Interviewer: Which surface of the target, the flagellar assembly factor FliW from Bacillota, does this minibinder cover?

Designer: A broad, largely hydrophobic stretch of strands and loops, plus a helix near the C-terminus. The binder has 66 residues, and its second and fourth helices make most of the contact. All structures and binding outcomes here are computed, and none is measured.

Interviewer: The target sequence is: MEIETTQFGRIDVREEDVITFPSGMIGFEEVRRYALLDHQPGSVFRFLQAVEEPGLAFILVDPRPFFPEYRLSLRREELAELEPNESGEIEVYGVVTLPGAVEKATVNLKAPVLIHRGRRLGMQWVLEEEDYPTRQLLFDGRWAAVRAG

The starting binder is: MTREEFVAGLSPRERRLFEYYEQLQEILERYGPTEEVLRKSPMFPDYAEKVDEYIREFGGRGRRRR

A model of the two together, with the target as the first chain:
């Protein structure tokens, strides 16, 4: 299928790459269909582009390469919207907020985005018992110093 | 210091993190800040603030009903 996007122009999206969020994303609960797009081959960043809202996209990242101790303990009932008969295929992402400088970029570790690729279902879940921040810095300041030099 | 000289001094983990930094820098240069992307949607100017508001109002695991 072909969709319009503000950031990527007109793009072709395979139906198997369309993820349904039955409850939507927080703040966008009525927008339920998203395309999961690679930034580029090999990149750890992906885009979650609303199929029906050209101007709505999120940057997603798997937080575990940045934070190896990041873990989720979710009960089967908490995953019900993903219909998880095949639990090993659930991907975990944090939403990235990217201001005007990469050294200020954050990831939301408190409200992860969960995607079951086999079912093409997604959900955003708020972790209550884990003391994770909503705005965890992805990078320390040393990378900015290198770019400036 | 060149990029090559800097990278030569990094551990394997630090090198991967620097590559991730460069990937996000490319995203920033090509598409701009996420606040600008979200501002192009008239309904949702700041996603991080919407999540904070949700947590303050409803708090707790999952999605609470009103």
């Amino acid at each position: 299928m072909e969709i319009e996007t503000t950031q990527f122009g007109r793009i072709d999206v395979r139906e198997e790459d369309v993820i349904t969020f039955p409850s939507g994303m927080i703040g966008f609960e009525e927008v339920r269909r998203y395309a999961l797009l690679d930034h580029q081959p090999g990149s750890v960043f992906r885009f979650l582009q609303a199929v029906e809202e050209p101007g709505l996209a999120f940057i997603l990242v798997d937080p575990r390469p940045f934070f190896p101790e990041y873990r989720l303990s979710l009960r089967r009932e908490e995953l019900a919207e993903l219909e998880p008969n095949e639990s090993g295929e659930i991907e975990v992402y944090g939403v990235v907020t990217l201001p005007g400088a990469v050294e200020k970029a954050t990831v939301n570790l408190k409200a992860p985005v969960l995607i079951h690729r086999g079912r093409r279902l997604g959900m955003q879940w708020v972790l209550e018992e884990e003391d994770y921040p909503t705005r965890q810095l992805l990078f320390d300041g040393r990378w900015a110093a290198v770019r400036a030099g | 210091m060149t990029r090559e000289e800097f990278v030569a001094g990094l551990s394997p983990r630090e090198r991967r993190l620097f590559e991730y930094y460069e990937q996000l820098q490319e995203i920033l240069e090509r598409y701009g800040p996420t606040e600008e992307v979200l501002r192009k949607s008239p309904m949702f100017p700041d996603y991080a603030e919407k999540v904070d508001e949700y947590i303050r109002e409803f708090g707790g695991r999952g999605r609470r009903r009103r």

In the first trial, do tyrosine in place of Arg61 and methionine in place of Arg63 sacrifice binding strength?

Designer: No, predicted strength is preserved, and the start remains the best design so far. In the binder's tail, position 61 trades a salt bridge with target Glu78 for packing against Glu128, while position 63 loses its hydrogen bonds to the target backbone. Those arginine contacts appear dispensable.

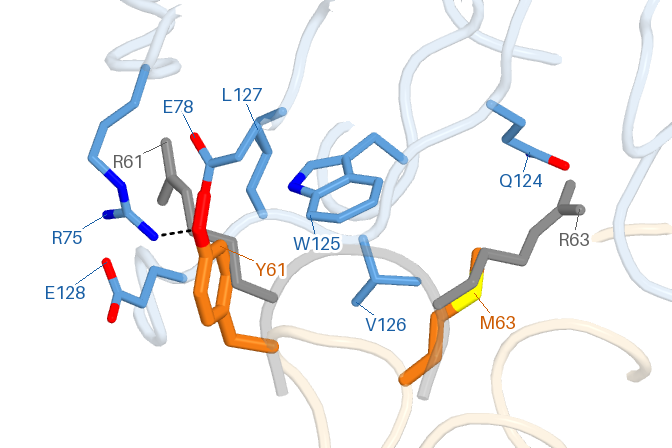
Tyrosine in place of Arg61 and methionine in place of Arg63 near target Glu78 and Glu128, with old side chains gray, new ones orange and target residues blue. These views use one predicted model apiece and draw its polar contacts as dashes; a bond that most other predictions lack is treated as absent in the text.

Interviewer: Would you expect valine in place of Phe44 and tryptophan in place of Tyr47 to destabilise the complex?

Designer: No, predicted stability stays about the same, and neither is kept. Val44, in a binder loop, only grazes target Phe28. On the fourth helix, Trp47 loses tyrosine's hydrogen bond to target Gln124 but still covers Phe28, Phe58 and Val95, so another ring seems acceptable on this hydrophobic patch.

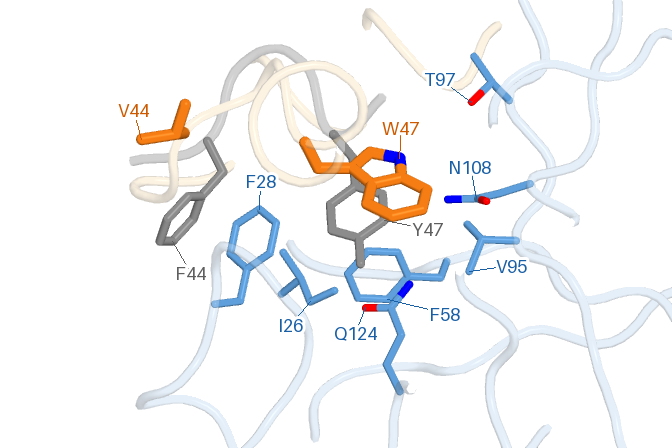
Tryptophan in place of Tyr47 and valine in place of Phe44, near target Phe28, Phe58 and Val95.

Interviewer: What happens with lysine in place of Glu26, arginine in place of both Tyr31 and Lys40, and phenylalanine in place of Tyr54?

Designer: Predicted binding gets far weaker. The variant cannot be placed reliably, so only the old contacts offer clues. Binder Glu26 hydrogen-bonds to target His39, and binder Tyr31 rests against target Gln7, Phe8 and Phe47. Positive charges may suit that area poorly, but no single replacement can be blamed.

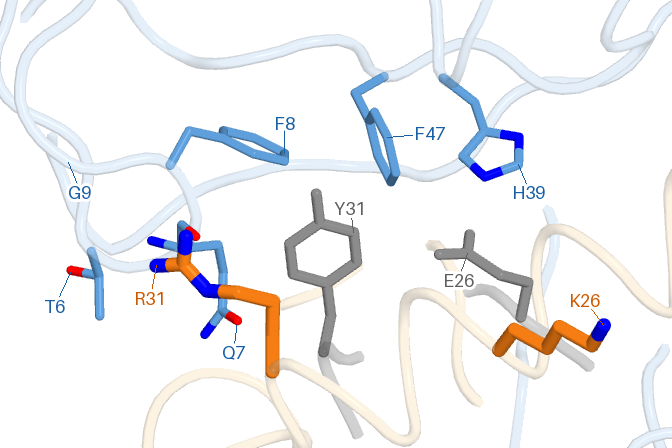
Arginine in place of Tyr31 and lysine in place of Glu26, overlaid on the earlier pose near target Phe8, His39 and Phe47.

Interviewer: Is this set beneficial, detrimental or neutral: isoleucine in place of Tyr21, aspartate in place of Glu35, tyrosine in place of Phe44 and glutamine in place of Asp52?

Designer: Detrimental, by prediction. On the second helix, the smaller Ile21 no longer reaches target Val102 or Glu103. Uncharged Gln52 gives up the salt bridge to target Arg135, and Asp35 loses touch with target Pro99. Any of these losses could contribute.

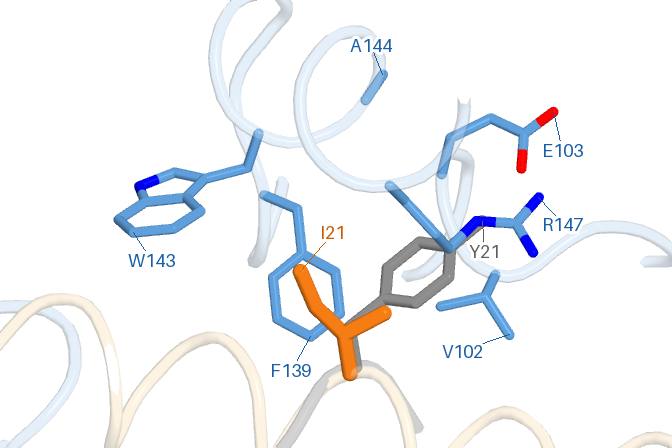
Isoleucine in place of Tyr21, near target Val102, Glu103, Phe139 and Trp143.

Interviewer: Do tyrosine in place of both Phe18 and Gln25, phenylalanine in place of Leu28 and asparagine in place of Thr34 sacrifice strength?

Designer: No, modelled strength holds, though none is carried forward. Binder Tyr18 and Tyr25 add contacts with target Val146 and Arg147 respectively, and binder Phe28 covers much the same area as leucine. Asn34 loses threonine's hydrogen bonds to target Leu98, so gains and losses may cancel.

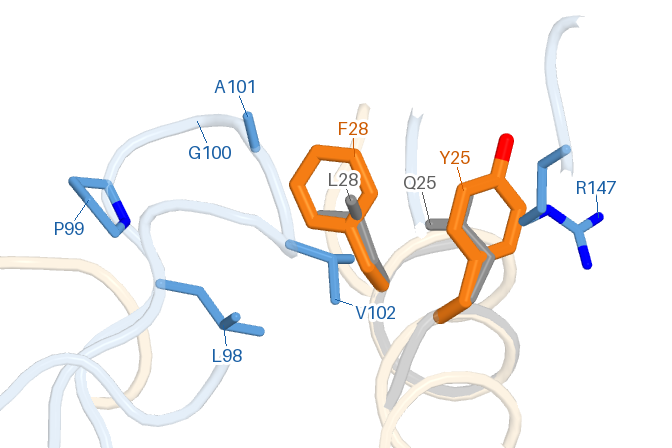
Phenylalanine in place of Leu28 and tyrosine in place of Gln25, near target Leu98, Val102 and Arg147.

Interviewer: Would phenylalanine in place of Tyr21, aspartate in place of Glu22, glycine in place of Tyr47 and serine in place of Ala48 destabilise the complex?

Designer: Yes, it is predicted to be greatly destabilised, with no trustworthy bound arrangement. Glycine removes the ring that lies against target Phe28 and Phe58, and may loosen the helix. Phe21 lacks the hydroxyl for bonding to target Glu103, and the shorter Asp22 might miss target Arg147. These causes cannot be separated.

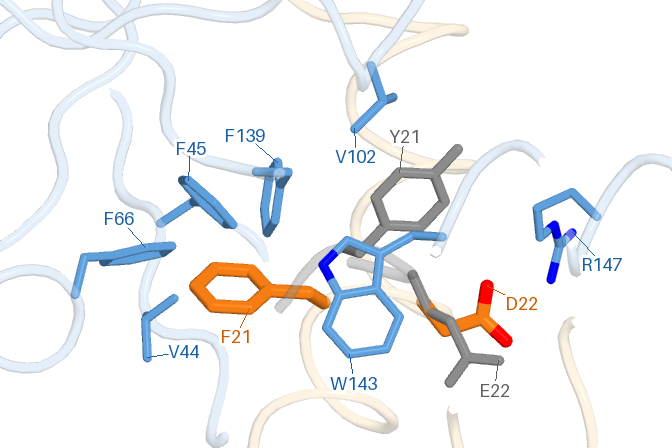
Phenylalanine in place of Tyr21 and aspartate in place of Glu22, overlaid on the earlier pose near target Trp143 and Arg147.

Interviewer: What happens if we go with isoleucine in place of Leu17, tryptophan in place of Tyr21, histidine in place of Tyr31 and threonine in place of Ile55?

Designer: Computed binding gets weaker. Ile17 and Trp21 still meet the target's aromatic cluster around Trp143, but His31 retains only target Phe8. The binder also shifts, and its Leu28 leaves target Ala101 and Val102. Tryptophan's bulk could cause that movement, although this trial does not isolate it.

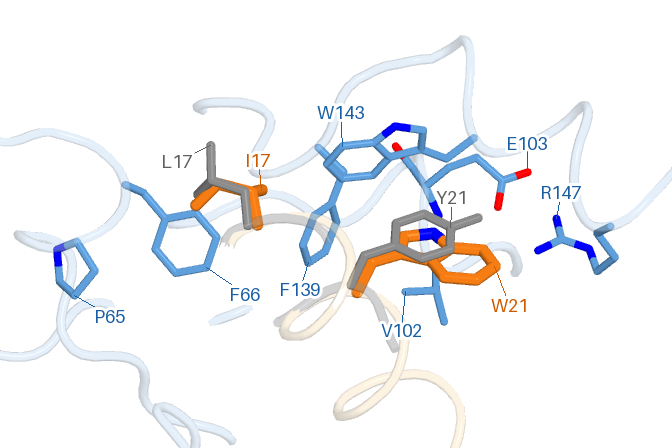
Tryptophan in place of Tyr21 and isoleucine in place of Leu17, near target Phe66, Phe139 and Trp143.

Interviewer: Which label fits tryptophan in place of Tyr47 with glutamate in place of Asp52?

Designer: Neutral, as predicted, so the start remains the best design so far. Trp47 again lies on the hydrophobic patch, now reaching target Leu56. Glu52 preserves the hydrogen bond to target Thr134 and the salt bridge to Arg135, suggesting that either acid length fits.

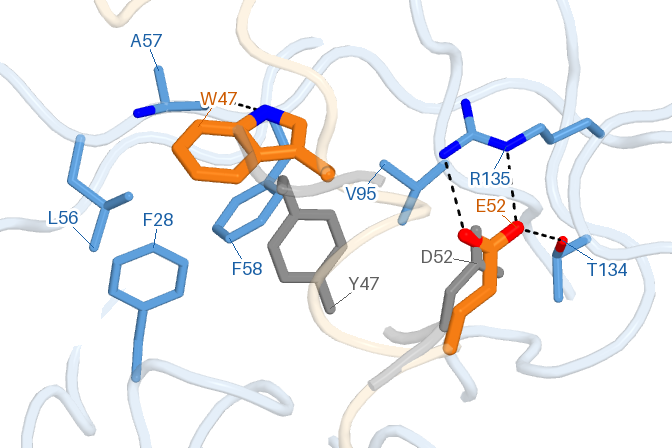
Tryptophan in place of Tyr47 and glutamate in place of Asp52, near target Phe58, Thr134 and Arg135.

Interviewer: Do glutamine in place of Thr34 and valine in place of Arg61 cost any strength?

Designer: No, expected strength is about the same, and neither is kept. Gln34 retains the backbone-to-backbone bond with target Leu98 and adds a hydrogen bond to Gln7. Val61 only skims the target, again suggesting that the tail's salt bridge matters little.

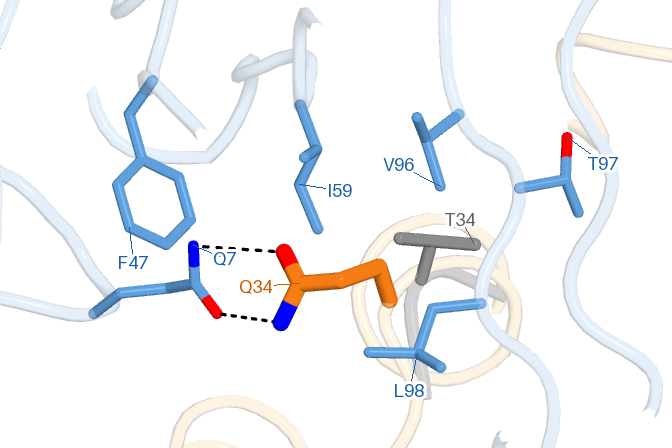
Glutamine in place of Thr34, near target Gln7, Ile59 and Leu98.

Interviewer: Would you expect glutamine in place of Glu26 and methionine in place of Phe44 to destabilise the complex?

Designer: No, computed stability hardly moves, and the design stays as it is. Gln26 hydrogen-bonds to target Gln40 instead of His39, while Met44 still supplies a hydrophobic contact with target Phe28. Each plausibly does a job similar to its predecessor's.

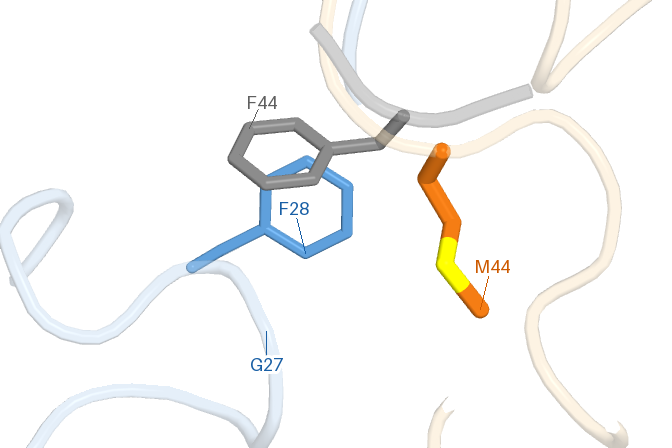
Methionine in place of Phe44, near target Gly27 and Phe28.

Interviewer: What happens with leucine in place of Phe6, methionine in place of Leu24, tyrosine in place of Pro45 and histidine in place of Tyr47?

Designer: Predicted binding improves, making this the best design so far. Met24 keeps leucine's contacts with target Phe45, Leu98 and Val102 and extends to Val96 and Phe139, so its flexible chain may fill that hydrophobic pocket better. Leu6 adds target Trp143, and Tyr45 merely brushes target Thr97. His47 stays against target Phe28 and Phe58 while hydrogen-bonding to the backbone of Ile26. The credit belongs to the set.

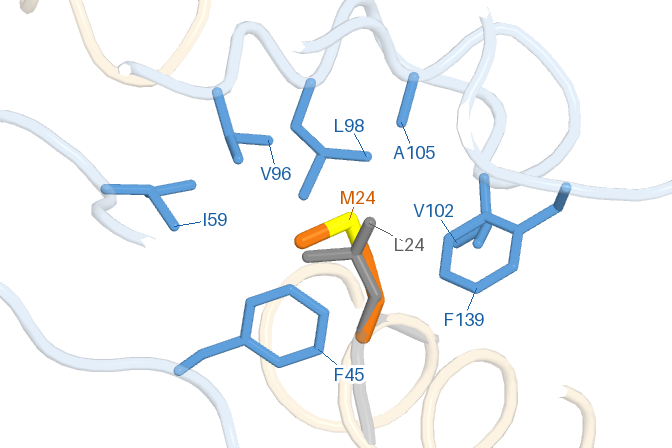
Methionine in place of Leu24, near target Phe45, Val96, Leu98 and Phe139.

Interviewer: Choose a label for threonine in place of Leu6, tyrosine in place of Leu17, lysine in place of Phe18 and leucine in place of Ser41.

Designer: Detrimental in the prediction, so all are dropped. Thr6 loses target Trp143 and Val146, Lys18 loses that tryptophan too, and Leu41 cannot make serine's hydrogen bond to the backbone of target Ala57. Tyr17 gains bonds to the target backbone, apparently too little compensation.

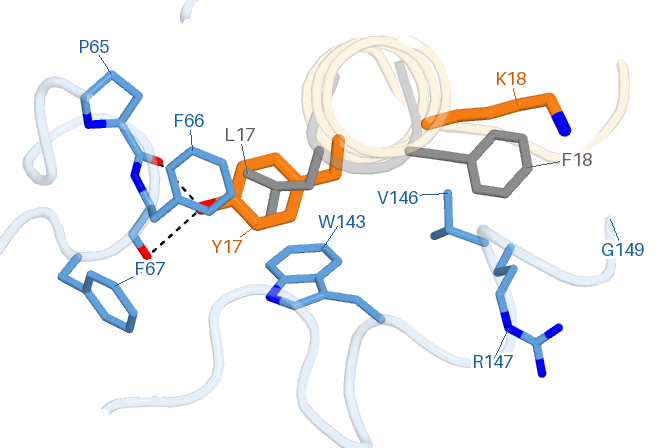
Tyrosine in place of Leu17 and lysine in place of Phe18, near target Phe66, Trp143 and Val146.

Interviewer: Do asparagine in place of Thr34 and threonine in place of Tyr45 sacrifice strength?

Designer: No, predicted strength improves, and both join the best design so far. The contacts do not explain it. Binder position 34 has no lasting partner immediately before or after, and position 45 only grazes target Thr97 either way.

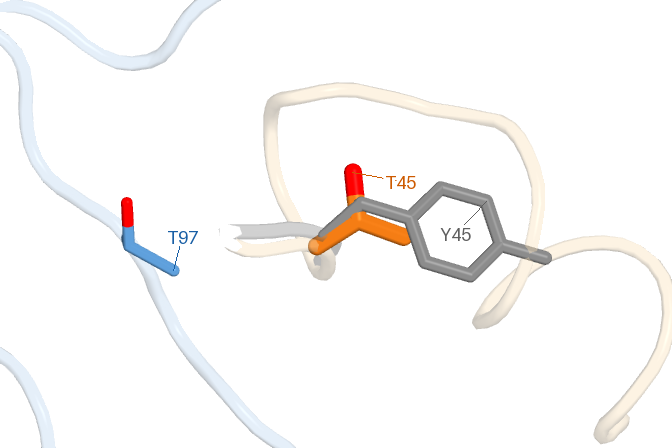
Threonine in place of Tyr45, near target Thr97.

Interviewer: Would serine in place of Glu49 and histidine in place of Gly59 destabilise the complex?

Designer: No, modelled stability is roughly unchanged, and neither is kept. Ser49 hydrogen-bonds to target Arg135, which glutamate scarcely reaches, and position 59 stays unengaged. That arginine already pairs with binder Asp46, so another polar partner may add little.

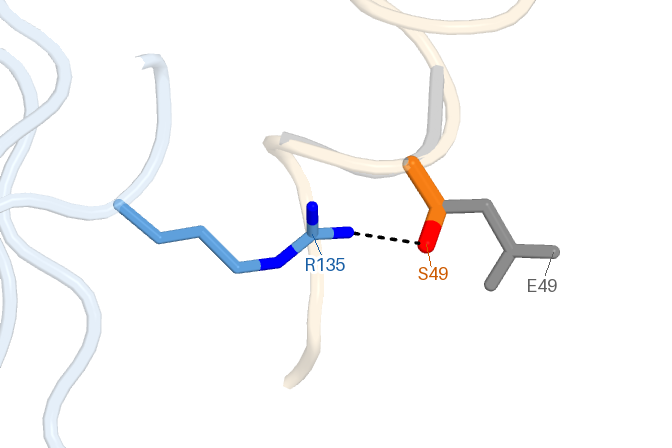
Serine in place of Glu49, near target Arg135.

Interviewer: What happens with methionine in place of Asp46 and aspartate in place of His47?

Designer: Binding is predicted to weaken, so both are dropped. Met46 forfeits the salt bridge to target Arg135. Asp47 finds hydrogen bonds to target Asn108 and Gln124 but leaves Phe28, and binder Pro42 loses its packing on the same patch. Putting a charge among hydrophobic residues may add to the cost.

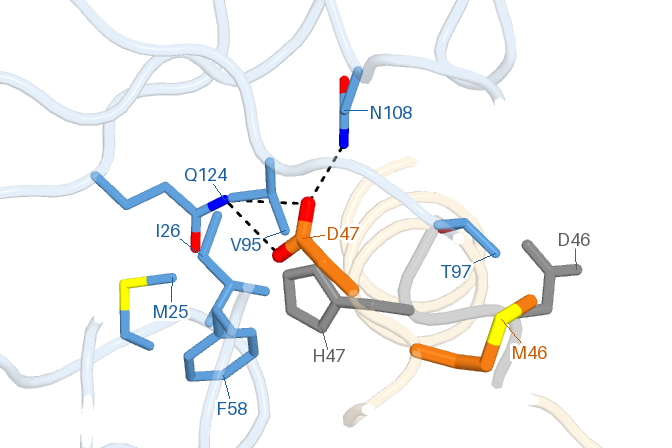
Aspartate in place of His47 and methionine in place of Asp46, near target Phe58, Asn108 and Gln124.

Interviewer: Is histidine in place of Tyr31, with arginine in place of Leu38, beneficial, detrimental or neutral?

Designer: Beneficial, by prediction, and this becomes the best design so far. His31 gives up target Phe47, keeps Phe8 and hydrogen-bonds to the backbone of Gln7. Binder Val37 and Ser41 also engage that glutamine, while Arg38 just brushes target Gly100. A better polar fit around the glutamine may explain the pair's gain.

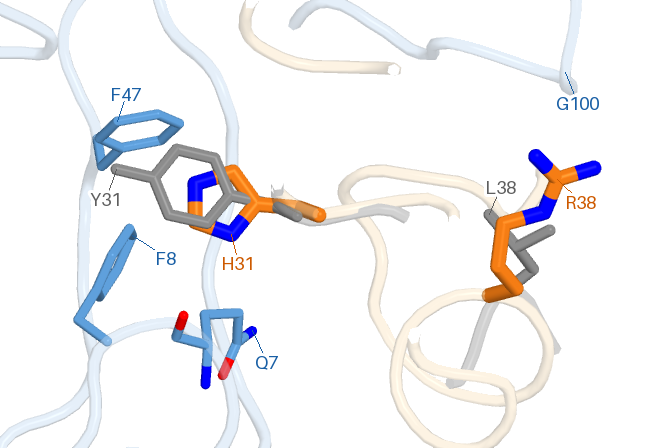
Histidine in place of Tyr31 and arginine in place of Leu38, near target Gln7, Phe8 and Gly100.

Interviewer: Do tyrosine in place of His31 and alanine in place of Val37 sacrifice strength?

Designer: No, predicted strength is preserved, and neither is kept. Tyr31 regains target Phe47, while the small Ala37 nearly lets go of target Gln7 and binder Ser41 loses its bond there. Aromatic packing may offset those losses, so histidine does not appear essential.

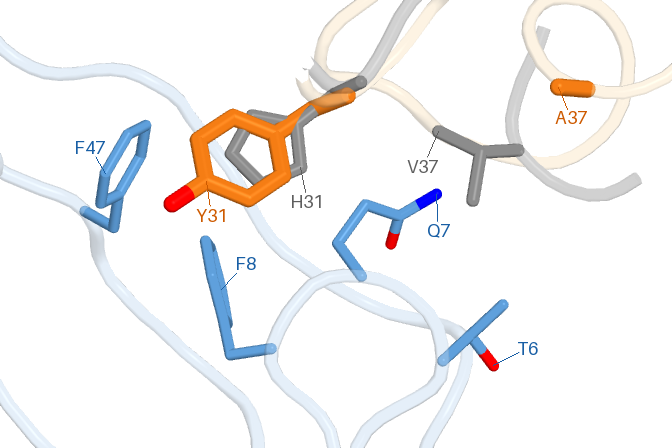
Tyrosine in place of His31 and alanine in place of Val37, near target Gln7, Phe8 and Phe47.

Interviewer: Which design is best overall?

Designer: The one from the sixteenth trial, predicted to bind far better than the start. It carries forward Leu6, Met24, His31, Asn34, Arg38, Thr45 and His47.

Its sequence is: MTREELVAGLSPRERRLFEYYEQMQEILERHGPNEEVRRKSPMFTDHAEKVDEYIREFGGRGRRRR

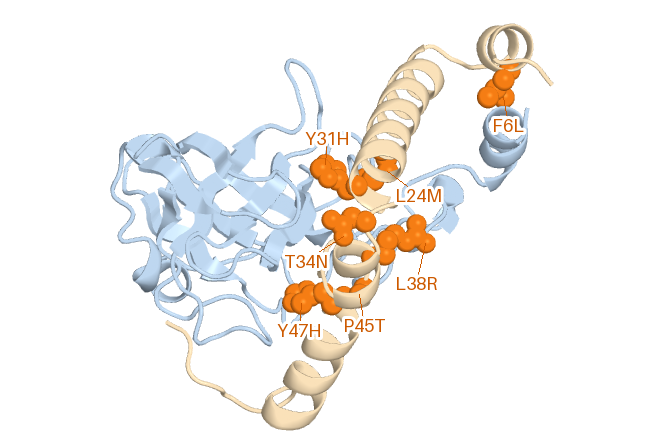
The whole final complex, with the target pale blue, the binder pale orange and side chains that differ from the start as orange spheres.

Interviewer: What does this target want from a binder?

Designer: The predictions favor a long hydrophobic face with polar edges. Binder Leu6, Leu17, Phe18, Tyr20 and Tyr21 cover the region around target Phe66, Phe139 and Trp143. Binder Met24, Ile27 and Leu28 continue across target Phe45, Leu98 and Val102. In the final model, binder Pro42 and Met43 lie over target Phe58, with the methionine also making backbone hydrogen bonds.

They also favor rings at binder positions 31 and 47, acids at 46 and 52 facing target Arg135, and hydrogen-bonding side chains at 23, 26 and 41. The tail's arginines seem optional.

Because replacements come in groups, the warnings are inferences. The predictions argue against replacing binder Tyr21, putting glycine or aspartate at 47, placing positive charges at 26 and 31, making 6 and 18 polar, or removing the acids that pair with target Arg135.